# A nanobody against an acidic, aromatic face of a copper-binding protein

A surface that mixes carboxylates with aromatic rings poses a chemical problem: charged groups give up water at a cost unless they find polar partners, while rings favor close, nonpolar contact. The target here, a plastocyanin/azurin family copper-binding protein from Pseudomonadota, presented such a surface to a nanobody. All structures and effects on binding described here are computational predictions, not experimental measurements.

Target sequence: MLNKSITIFIAFLLSLSASANEMANVSIKKFEFIPKEITVKKGTKIRWTNNEKRQYHNVWFEEQGVPEPDYFFPEEYFEMEFNEVGTFPYRCGPHPKMTGVVIVTD

Starting nanobody: EVQLQESGGGLVQAGGSLRLSCAASGSASSIKYMGWYRQAPGKQREVVAVINTDGNAAYVDSVKGRFTISRDNAKNTVYLQMNSLKPEDTAVYYCNVRLGRSASDREWGKGTLVTVSS

Here is the predicted structure of the unmutated complex.
């Protein structure tokens, strides 16, 4: 009788610990951003990791009016912190069909 | 801090060859990527070729089959062998190195001019 109550409480606490939102990750492979759409809380840092074997990419928030950034190569990452609520579409500069979106919530 | 010294630029006739070198010195413990970018007058700087510590290389399409990148890990030196040069290859060539996994952790050389005459 005692074991059921303890197990439920521990599982609930472990689930809360696993949901920390200080860093989020997007993987790049096969000319895709994975996940294509990511939702994060304001203040989250997102890391894009290039998991291709031989292809360079970038993360360009073109609709924000910023210049195309430099590339990152296989095994490298690019990071950005998101401090404004909103919806931020992006793409790879050299690969216009490679698109993604960051959704920032309170 | 890492310092980059480029050499091998110059004037060459179309169809000719040049070999660029870039030696990295300073306090870098490991350089993951070494590479070459170029910038022609009035154009954006573009990647030409990059190579990792295992010798895996990538090239922009316009130089494939004509240019070969290589590196000597013991000397922290990257080379660009440029064959079958065309006037459109005329540019300042910049050495670039990546000091870690973050793409922002990088250094640039001062550049070396390559002029290809017709």
């Amino acid at each position: 009788m005692l074991n059921k109550s303890i197990t439920i409480f521990i599982a609930f606490l472990l689930s809360l610990s696993a949901s920390a939102n200080e860093m989020a990750n997007v993987s790049i492979k096969k000319f895709e951003f994975i996940p294509k759409e990511i939702t994060v809380k304001k203040g989250t840092k997102i890391r894009w990791t290039n998991n291709e074997k031989r292809q360079y990419h970038n993360v360009w928030f073109e609709e924000q009016g910023v210049p195309e950034p430099d590339y990152f190569f296989p095994e490298e990452y690019f990071e950005m912190e998101f401090n404004e609520v909103g919806t931020f579409p992006y793409r790879c500069g050299p690969h216009p069909k490679m698109t993604g979106v960051v959704i920032v919530t309170d | 801090e890492v310092q980059l010294q480029e050499s091998g630029g110059g004037l060459v006739q179309a169809g000719g060859s040049l070999r660029l070198s870039c030696a990295a010195s300073g306090s870098a413990s490991s350089i993951k990527y070494m590479g070459w970018y170029r910038q022609a007058p009035g154009k954006q700087r573009e990647v030409v070729a990059v190579i990792n510590t295992d010798g895996n290389a990538a090239y922009v399409d316009s130089v494939k089959g004509r240019f070969t990148i290589s590196r000597d890990n013991a000397k922290n030196t990257v080379y660009l062998q440029m064959n079958s040069l065309k006037p459109e290859d005329t540019a300042v060539y910049y050495c670039n190195v990546r000091l870690g996994r973050s793409a922002s952790d990088r250094e640039w050389g001062k550049g070396t001019l390559v002029t290809v005459s017709s």

Residues are numbered sequentially along each chain, without an antibody numbering scheme. The target's site comprised a loop from R54 to Y56 and a stretch from D70 to Y77, in which acidic D70, E75 and E76 flanked Y71, F72, F73 and P74. Edits always refer to the nanobody. Each design was built on and compared with the current lead, initially the starting sequence.

## Around the target's D70 and E76

R98K was expected to hurt binding severely. The binder's R98, in CDR3, had formed salt bridges with the target's D70 and E76, hydrogen-bonded to the Y71 backbone and packed against F73 and E76. With lysine, the complex could not be modelled reliably. The charge was unchanged, suggesting that arginine's broad, flat guanidinium group mattered for reaching several partners at once.

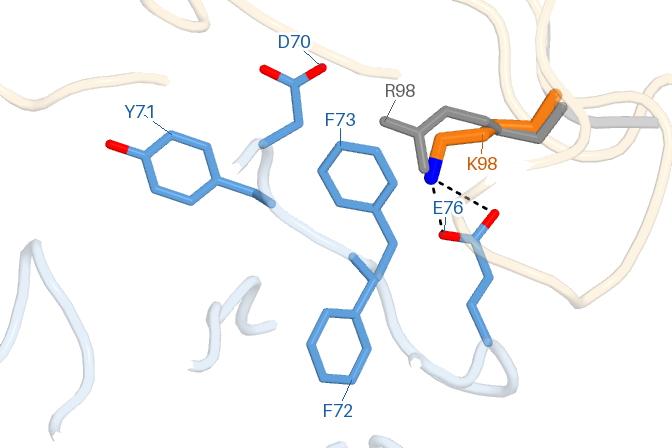
R98K beside the target's D70, Y71, F73 and E76, with the old side chain gray, the new one orange and target residues blue. These views use one predicted model apiece and draw its polar contacts as dashes; only those that persist from model to model count as bonds in the text.

Y33E+R98K was also expected to hurt, though less drastically. The binder's Y33, in CDR1, had rested against the target's F73, P74 and E76 and hydrogen-bonded to the P74 backbone. Glutamate would bring negative charge near E76, but the pose was again uncertain, leaving the smaller penalty unexplained.

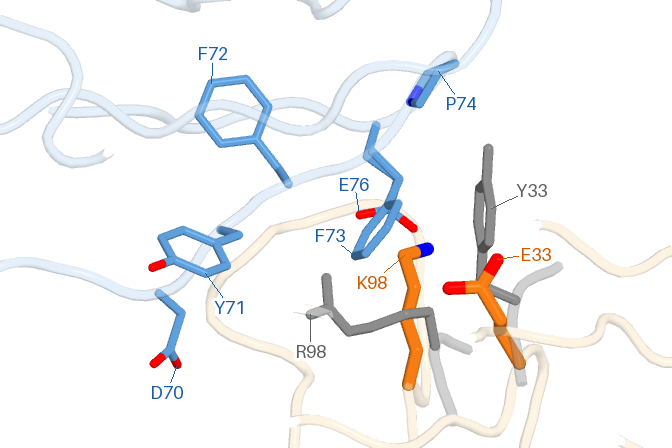
Y33E+R98K near the target's D70, F73, P74 and E76.

For A103V, the expected effect was negligible. This CDR3 alanine had touched the target's F72 and shared a backbone hydrogen bond with Y77. Valine kept both interactions and also reached D70 and F78, while the binder's Y33 stopped packing against P74. Extra contact brought no net gain, and the edit was not kept.

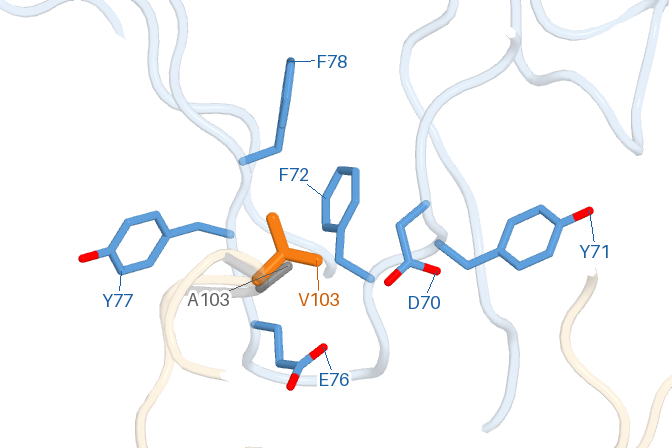
A103V with the target's D70, F72, Y77 and F78.

R98Y+R101W was expected to hurt badly. Aromatic rings replaced both the arginine that bridged the acids and the binder's R101, which had packed against the target's Y77 and hydrogen-bonded to the E75 and Y77 backbones. No trustworthy pose emerged. Losing R98 could have been enough, so the tryptophan could not be judged separately.

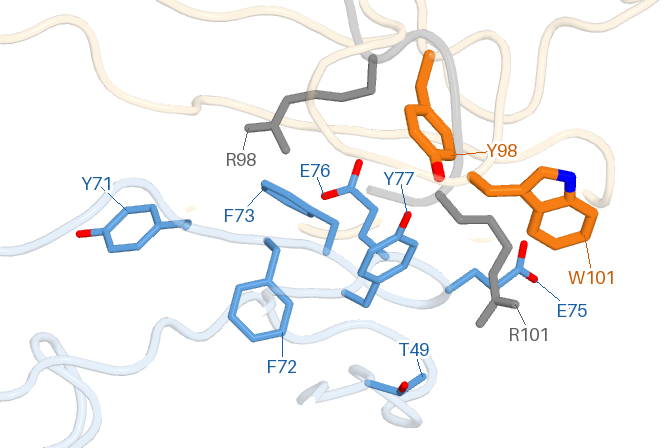
R98Y+R101W near the target's F73, E75, E76 and Y77.

R98L on its own was expected to do great harm, and the binder's placement was uncertain. Leucine might suit the target's F73, but its side chain offers neither charge for D70 and E76 nor a hydrogen-bond donor for Y71. Nonpolar bulk was apparently no substitute for arginine.

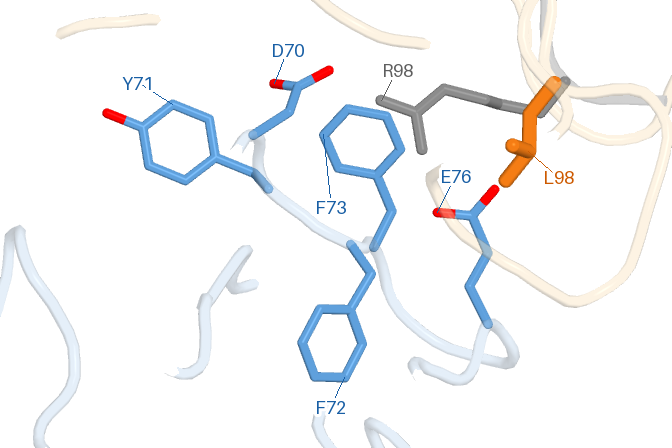
R98L laid onto the earlier pose, beside the target's D70, Y71, F73 and E76.

With R98L+R106M, binding was again expected to suffer greatly. The binder's R106, further along CDR3, had also packed against the target's D70 and formed a salt bridge with it, so this design removed both of that acid's positive partners. It yielded no dependable structure, and since R98L was already so damaging, it revealed little about methionine.

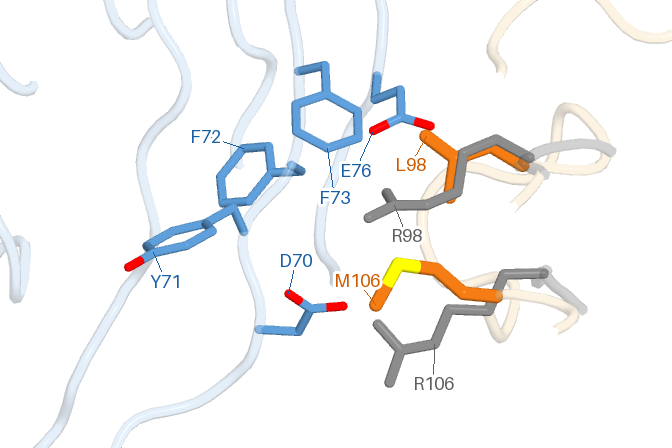
R98L+R106M laid onto the earlier pose, near the target's D70, F73 and E76.

## Against the target's F73, P74 and Y77

Y33L was expected to hurt. Leucine still met the target's F73 and E76 but lost the packing and hydrogen bond at P74. Elsewhere, the binder's V60 reached the target's Y56, but binder Y37 lost its hydrogen bond to D70, and R98 lost its bonds to D70 and Y71. Tyrosine's ring and hydroxyl may have helped seat the neighboring side chains.

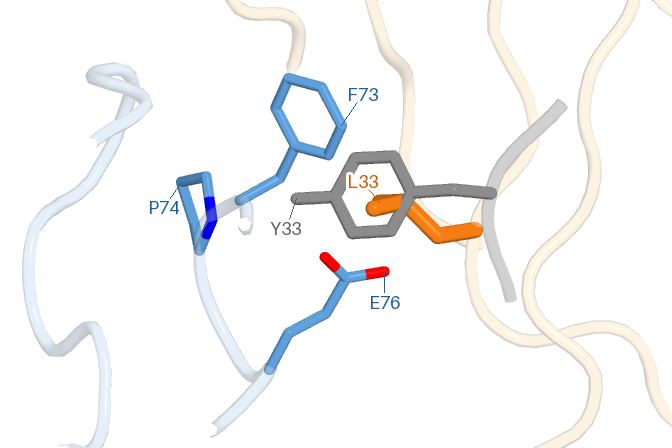
Y33L facing the target's F73, P74 and E76.

The expectation for K32S+Y33K was likewise that it would hurt. Binder position 32 had no consistent target contact before or after. Lysine at 33 touched only the target's E76, without a salt bridge, and gave up F73 and P74. The binder's A58 gained contact with F73, while R98 lost its bridge to D70. The missing tyrosine was the likelier cause, although the edits were not separated.

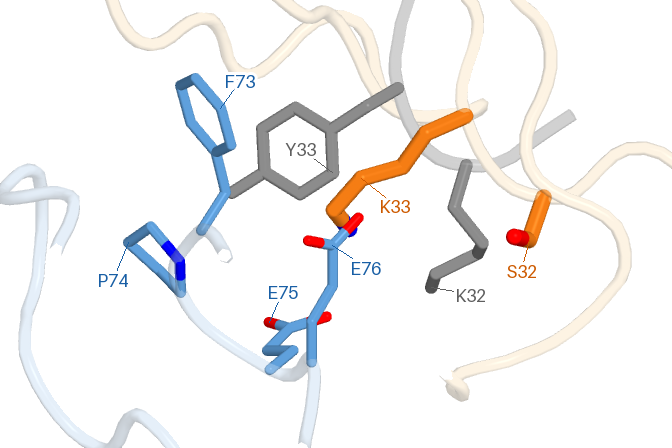
K32S+Y33K near the target's F73, P74, E75 and E76.

S102T was expected to hurt binding. The binder's S102 had lain against the target's Y77, between R101 and A103, which both hydrogen-bonded to that residue's backbone. Threonine's branched side chain might have crowded this close pairing, but no reliable pose was available to check that idea.

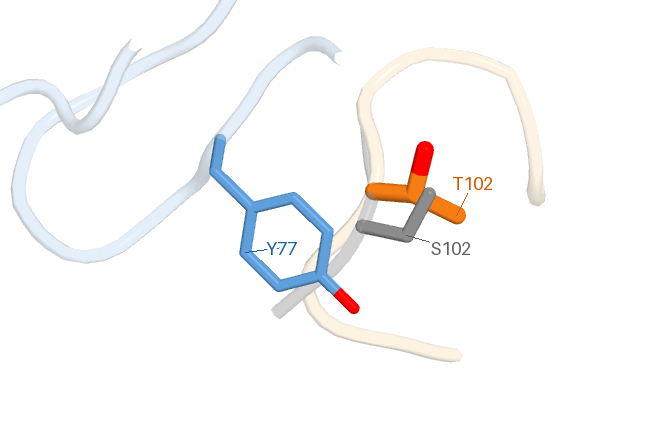
S102T next to the target's Y77.

V50G was expected to hurt a great deal. The binder's V50, in CDR2, had packed against the target's F73, and with glycine the model could not place the binder with confidence. Removing the side chain probably left a hollow beside the ring, and may also have loosened the nanobody's own strand.

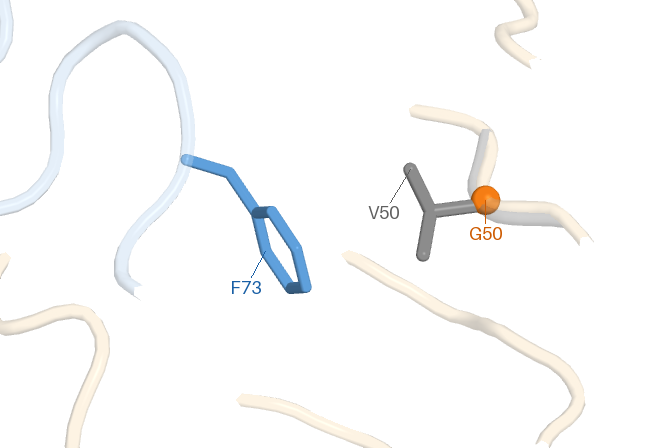
V50G laid onto the earlier pose, beside the target's F73.

## The target's R54 loop and the binder's CDR3

A58I+R106Q was expected to help greatly, and it became the current lead. In CDR2, alanine had only grazed the target's R54, whereas isoleucine packed against R54, Y56 and P74. Glutamine at 106 gave up the salt bridge and scarcely reached D70, and the binder's Y33 lost its packing on P74. A larger nonpolar side chain spanning two target loops was a plausible source of the gain, but neither edit was tested alone.

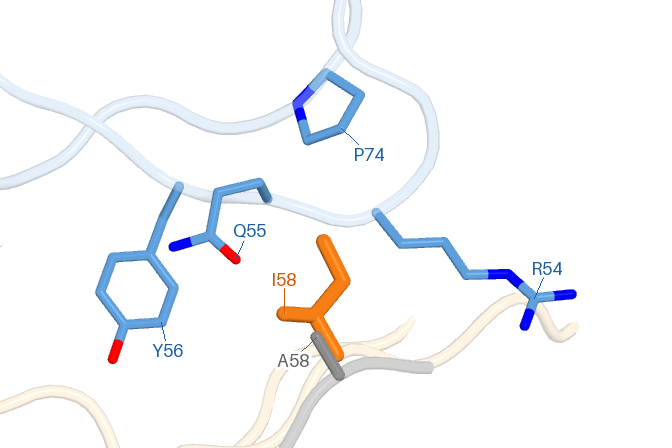
A58I with the target's R54, Q55, Y56 and P74.

S102G was expected to make little difference and was not kept. Glycine largely lost touch with the target's Y77, and the binder's A57 gained a backbone hydrogen bond to R54. The target's D70 lost its contacts with binder Y37 and its salt bridge with R98. The contacts did not explain why these losses cost so little.

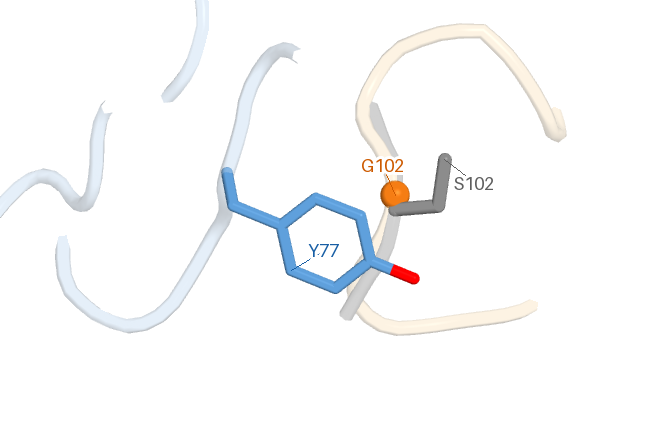
S102G next to the target's Y77.

G100K was expected to hurt. Like the CDR3 glycine it replaced, lysine only brushed the target's E76, and the binder's N56 even gained a hydrogen bond to R54. These contacts did not account for the penalty, but positive charge near an acid had produced no salt bridge.

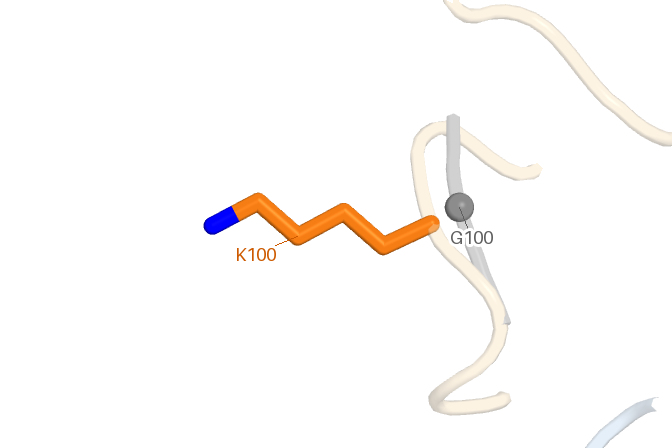
G100K, with no target residue close enough to be drawn.

I58Q+R101V was expected to hurt as well. Glutamine still packed against the target's R54, but traded packing on Y56 and P74 for hydrogen bonds to the Q55 and Y56 backbones. Valine at 101 preserved the interactions with Y77 but lost the hydrogen bond to E75, and the binder's framework V47 lost contact with F73. Either edit could have been responsible.

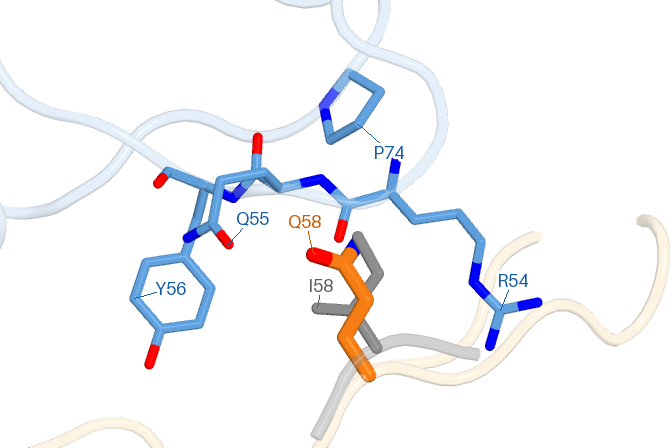
I58Q with the target's R54, Q55, Y56 and P74.

I58W+Y59N left expected binding about where it was. Tryptophan packed only against the target's Y56, and binder position 59 lost its faint contact with that residue. The binder's V47 also parted from Y56 and F73. The large ring may have compensated for these losses, but the current lead kept I58 and Y59.

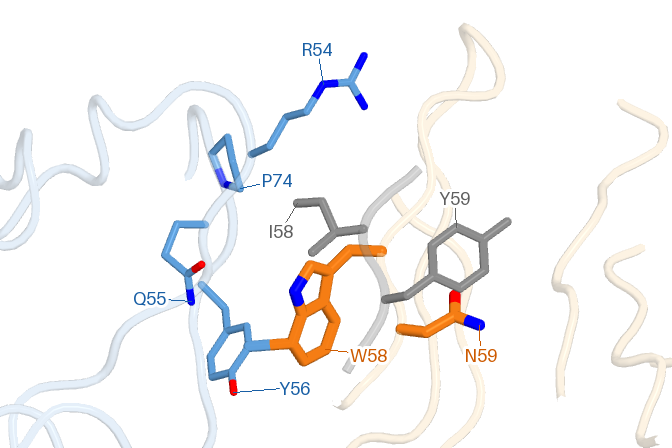
I58W+Y59N near the target's R54, Q55, Y56 and P74.

## Along the target's acidic stretch

Q106K was expected to help and was carried forward. Where glutamine had scarcely reached the target's D70, lysine formed a salt bridge. The binder's Y37 also gained packing on F73, its N56 hydrogen-bonded to R54, and I58 reached Q55. Restoring a positive partner for D70 was the simplest explanation, although lysine was never compared directly with the original arginine.

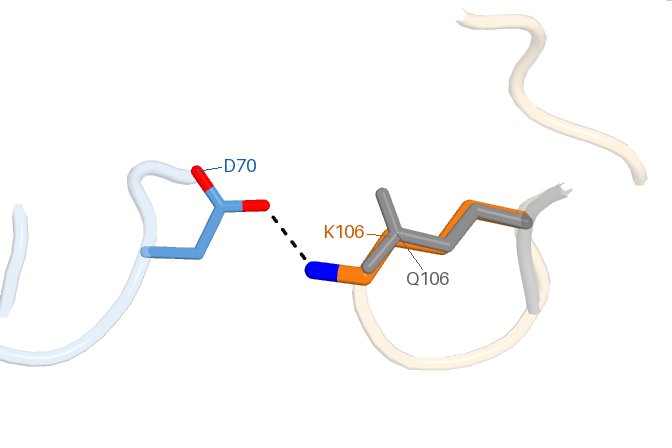
Q106K facing the target's D70.

Y33R+S102G was expected to hurt sharply. Arginine kept the packing on the target's F73 and E76 and added a salt bridge to E76, but lost the hydrogen bond to P74. Glycine again drew away from Y77, and the contacts just gained by binder Y37, N56 and I58 disappeared. S102G had been neutral in an earlier lead, which pointed to Y33R as the probable cause despite its salt bridge.

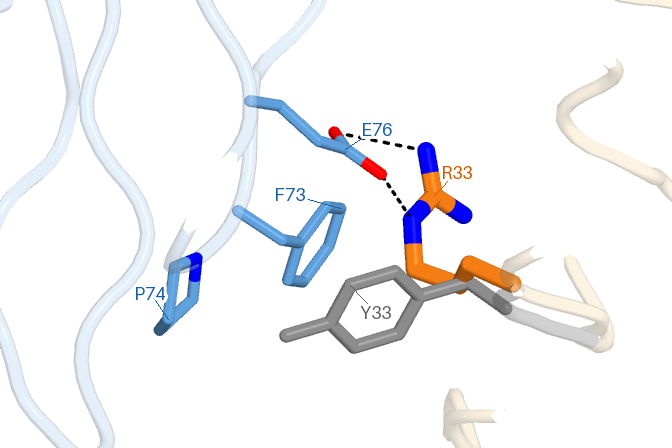
Y33R facing the target's F73, P74 and E76.

G100S was expected to help, and it became the current lead. Serine, like glycine, only skimmed the target's E76, while the binder's N56 lost its hydrogen bond to R54 and I58 lost contact with Q55. The contacts offered no explanation. A small side chain may have steadied CDR3 in a way that the long, charged lysine did not.

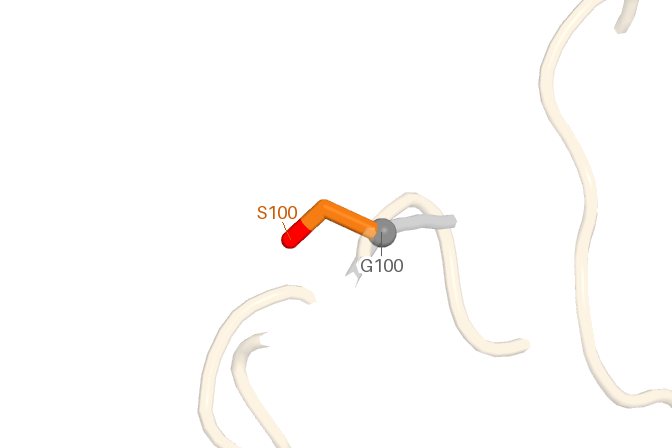
G100S, with no target residue close enough to be drawn.

## What this target wants from a binder

The best design overall carried A58I+G100S+R106K. It was predicted to bind far better than the starting nanobody, and its interface was modelled with confidence.

Final nanobody: EVQLQESGGGLVQAGGSLRLSCAASGSASSIKYMGWYRQAPGKQREVVAVINTDGNAIYVDSVKGRFTISRDNAKNTVYLQMNSLKPEDTAVYYCNVRLSRSASDKEWGKGTLVTVSS

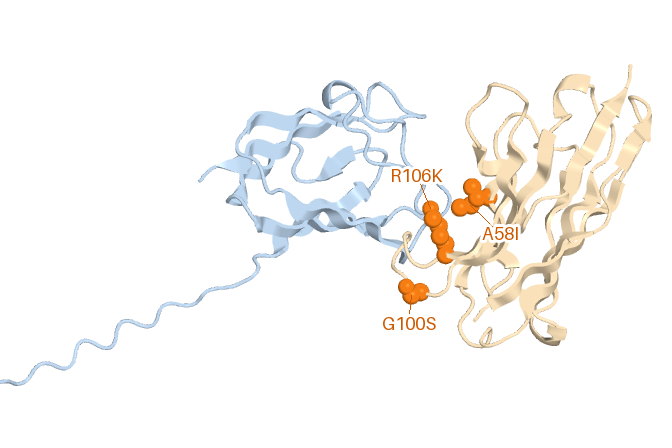
The final complex, with the target pale blue, the binder pale orange and side chains that differ from the start shown as orange spheres.

The predictions favored arginine at binder position 98, bridging the target's D70 and E76 while holding the Y71 backbone, and lysine over glutamine at 106 as a further partner for D70. Around the target's F73, they favored tyrosine at 33 and valine at 50, supported by the unedited framework residues Y37 and V47. Position 58 appeared to suit a sizeable hydrophobic side chain against the target's Y56, with isoleucine also reaching R54 and P74. In CDR3, the favored arrangement kept the backbone of residues 101 and 103 paired with the target's Y77, with serine at 100, serine or glycine at 102, and alanine or valine at 103.

The predictions argued against replacing R98, even with lysine, and against replacing Y33, removing the side chain at 50 or putting threonine at 102. They also discouraged adding positive charge simply because the site was acidic: it was favored at 98 and 106, but designs that introduced it at 33 or 100 were expected to bind less well.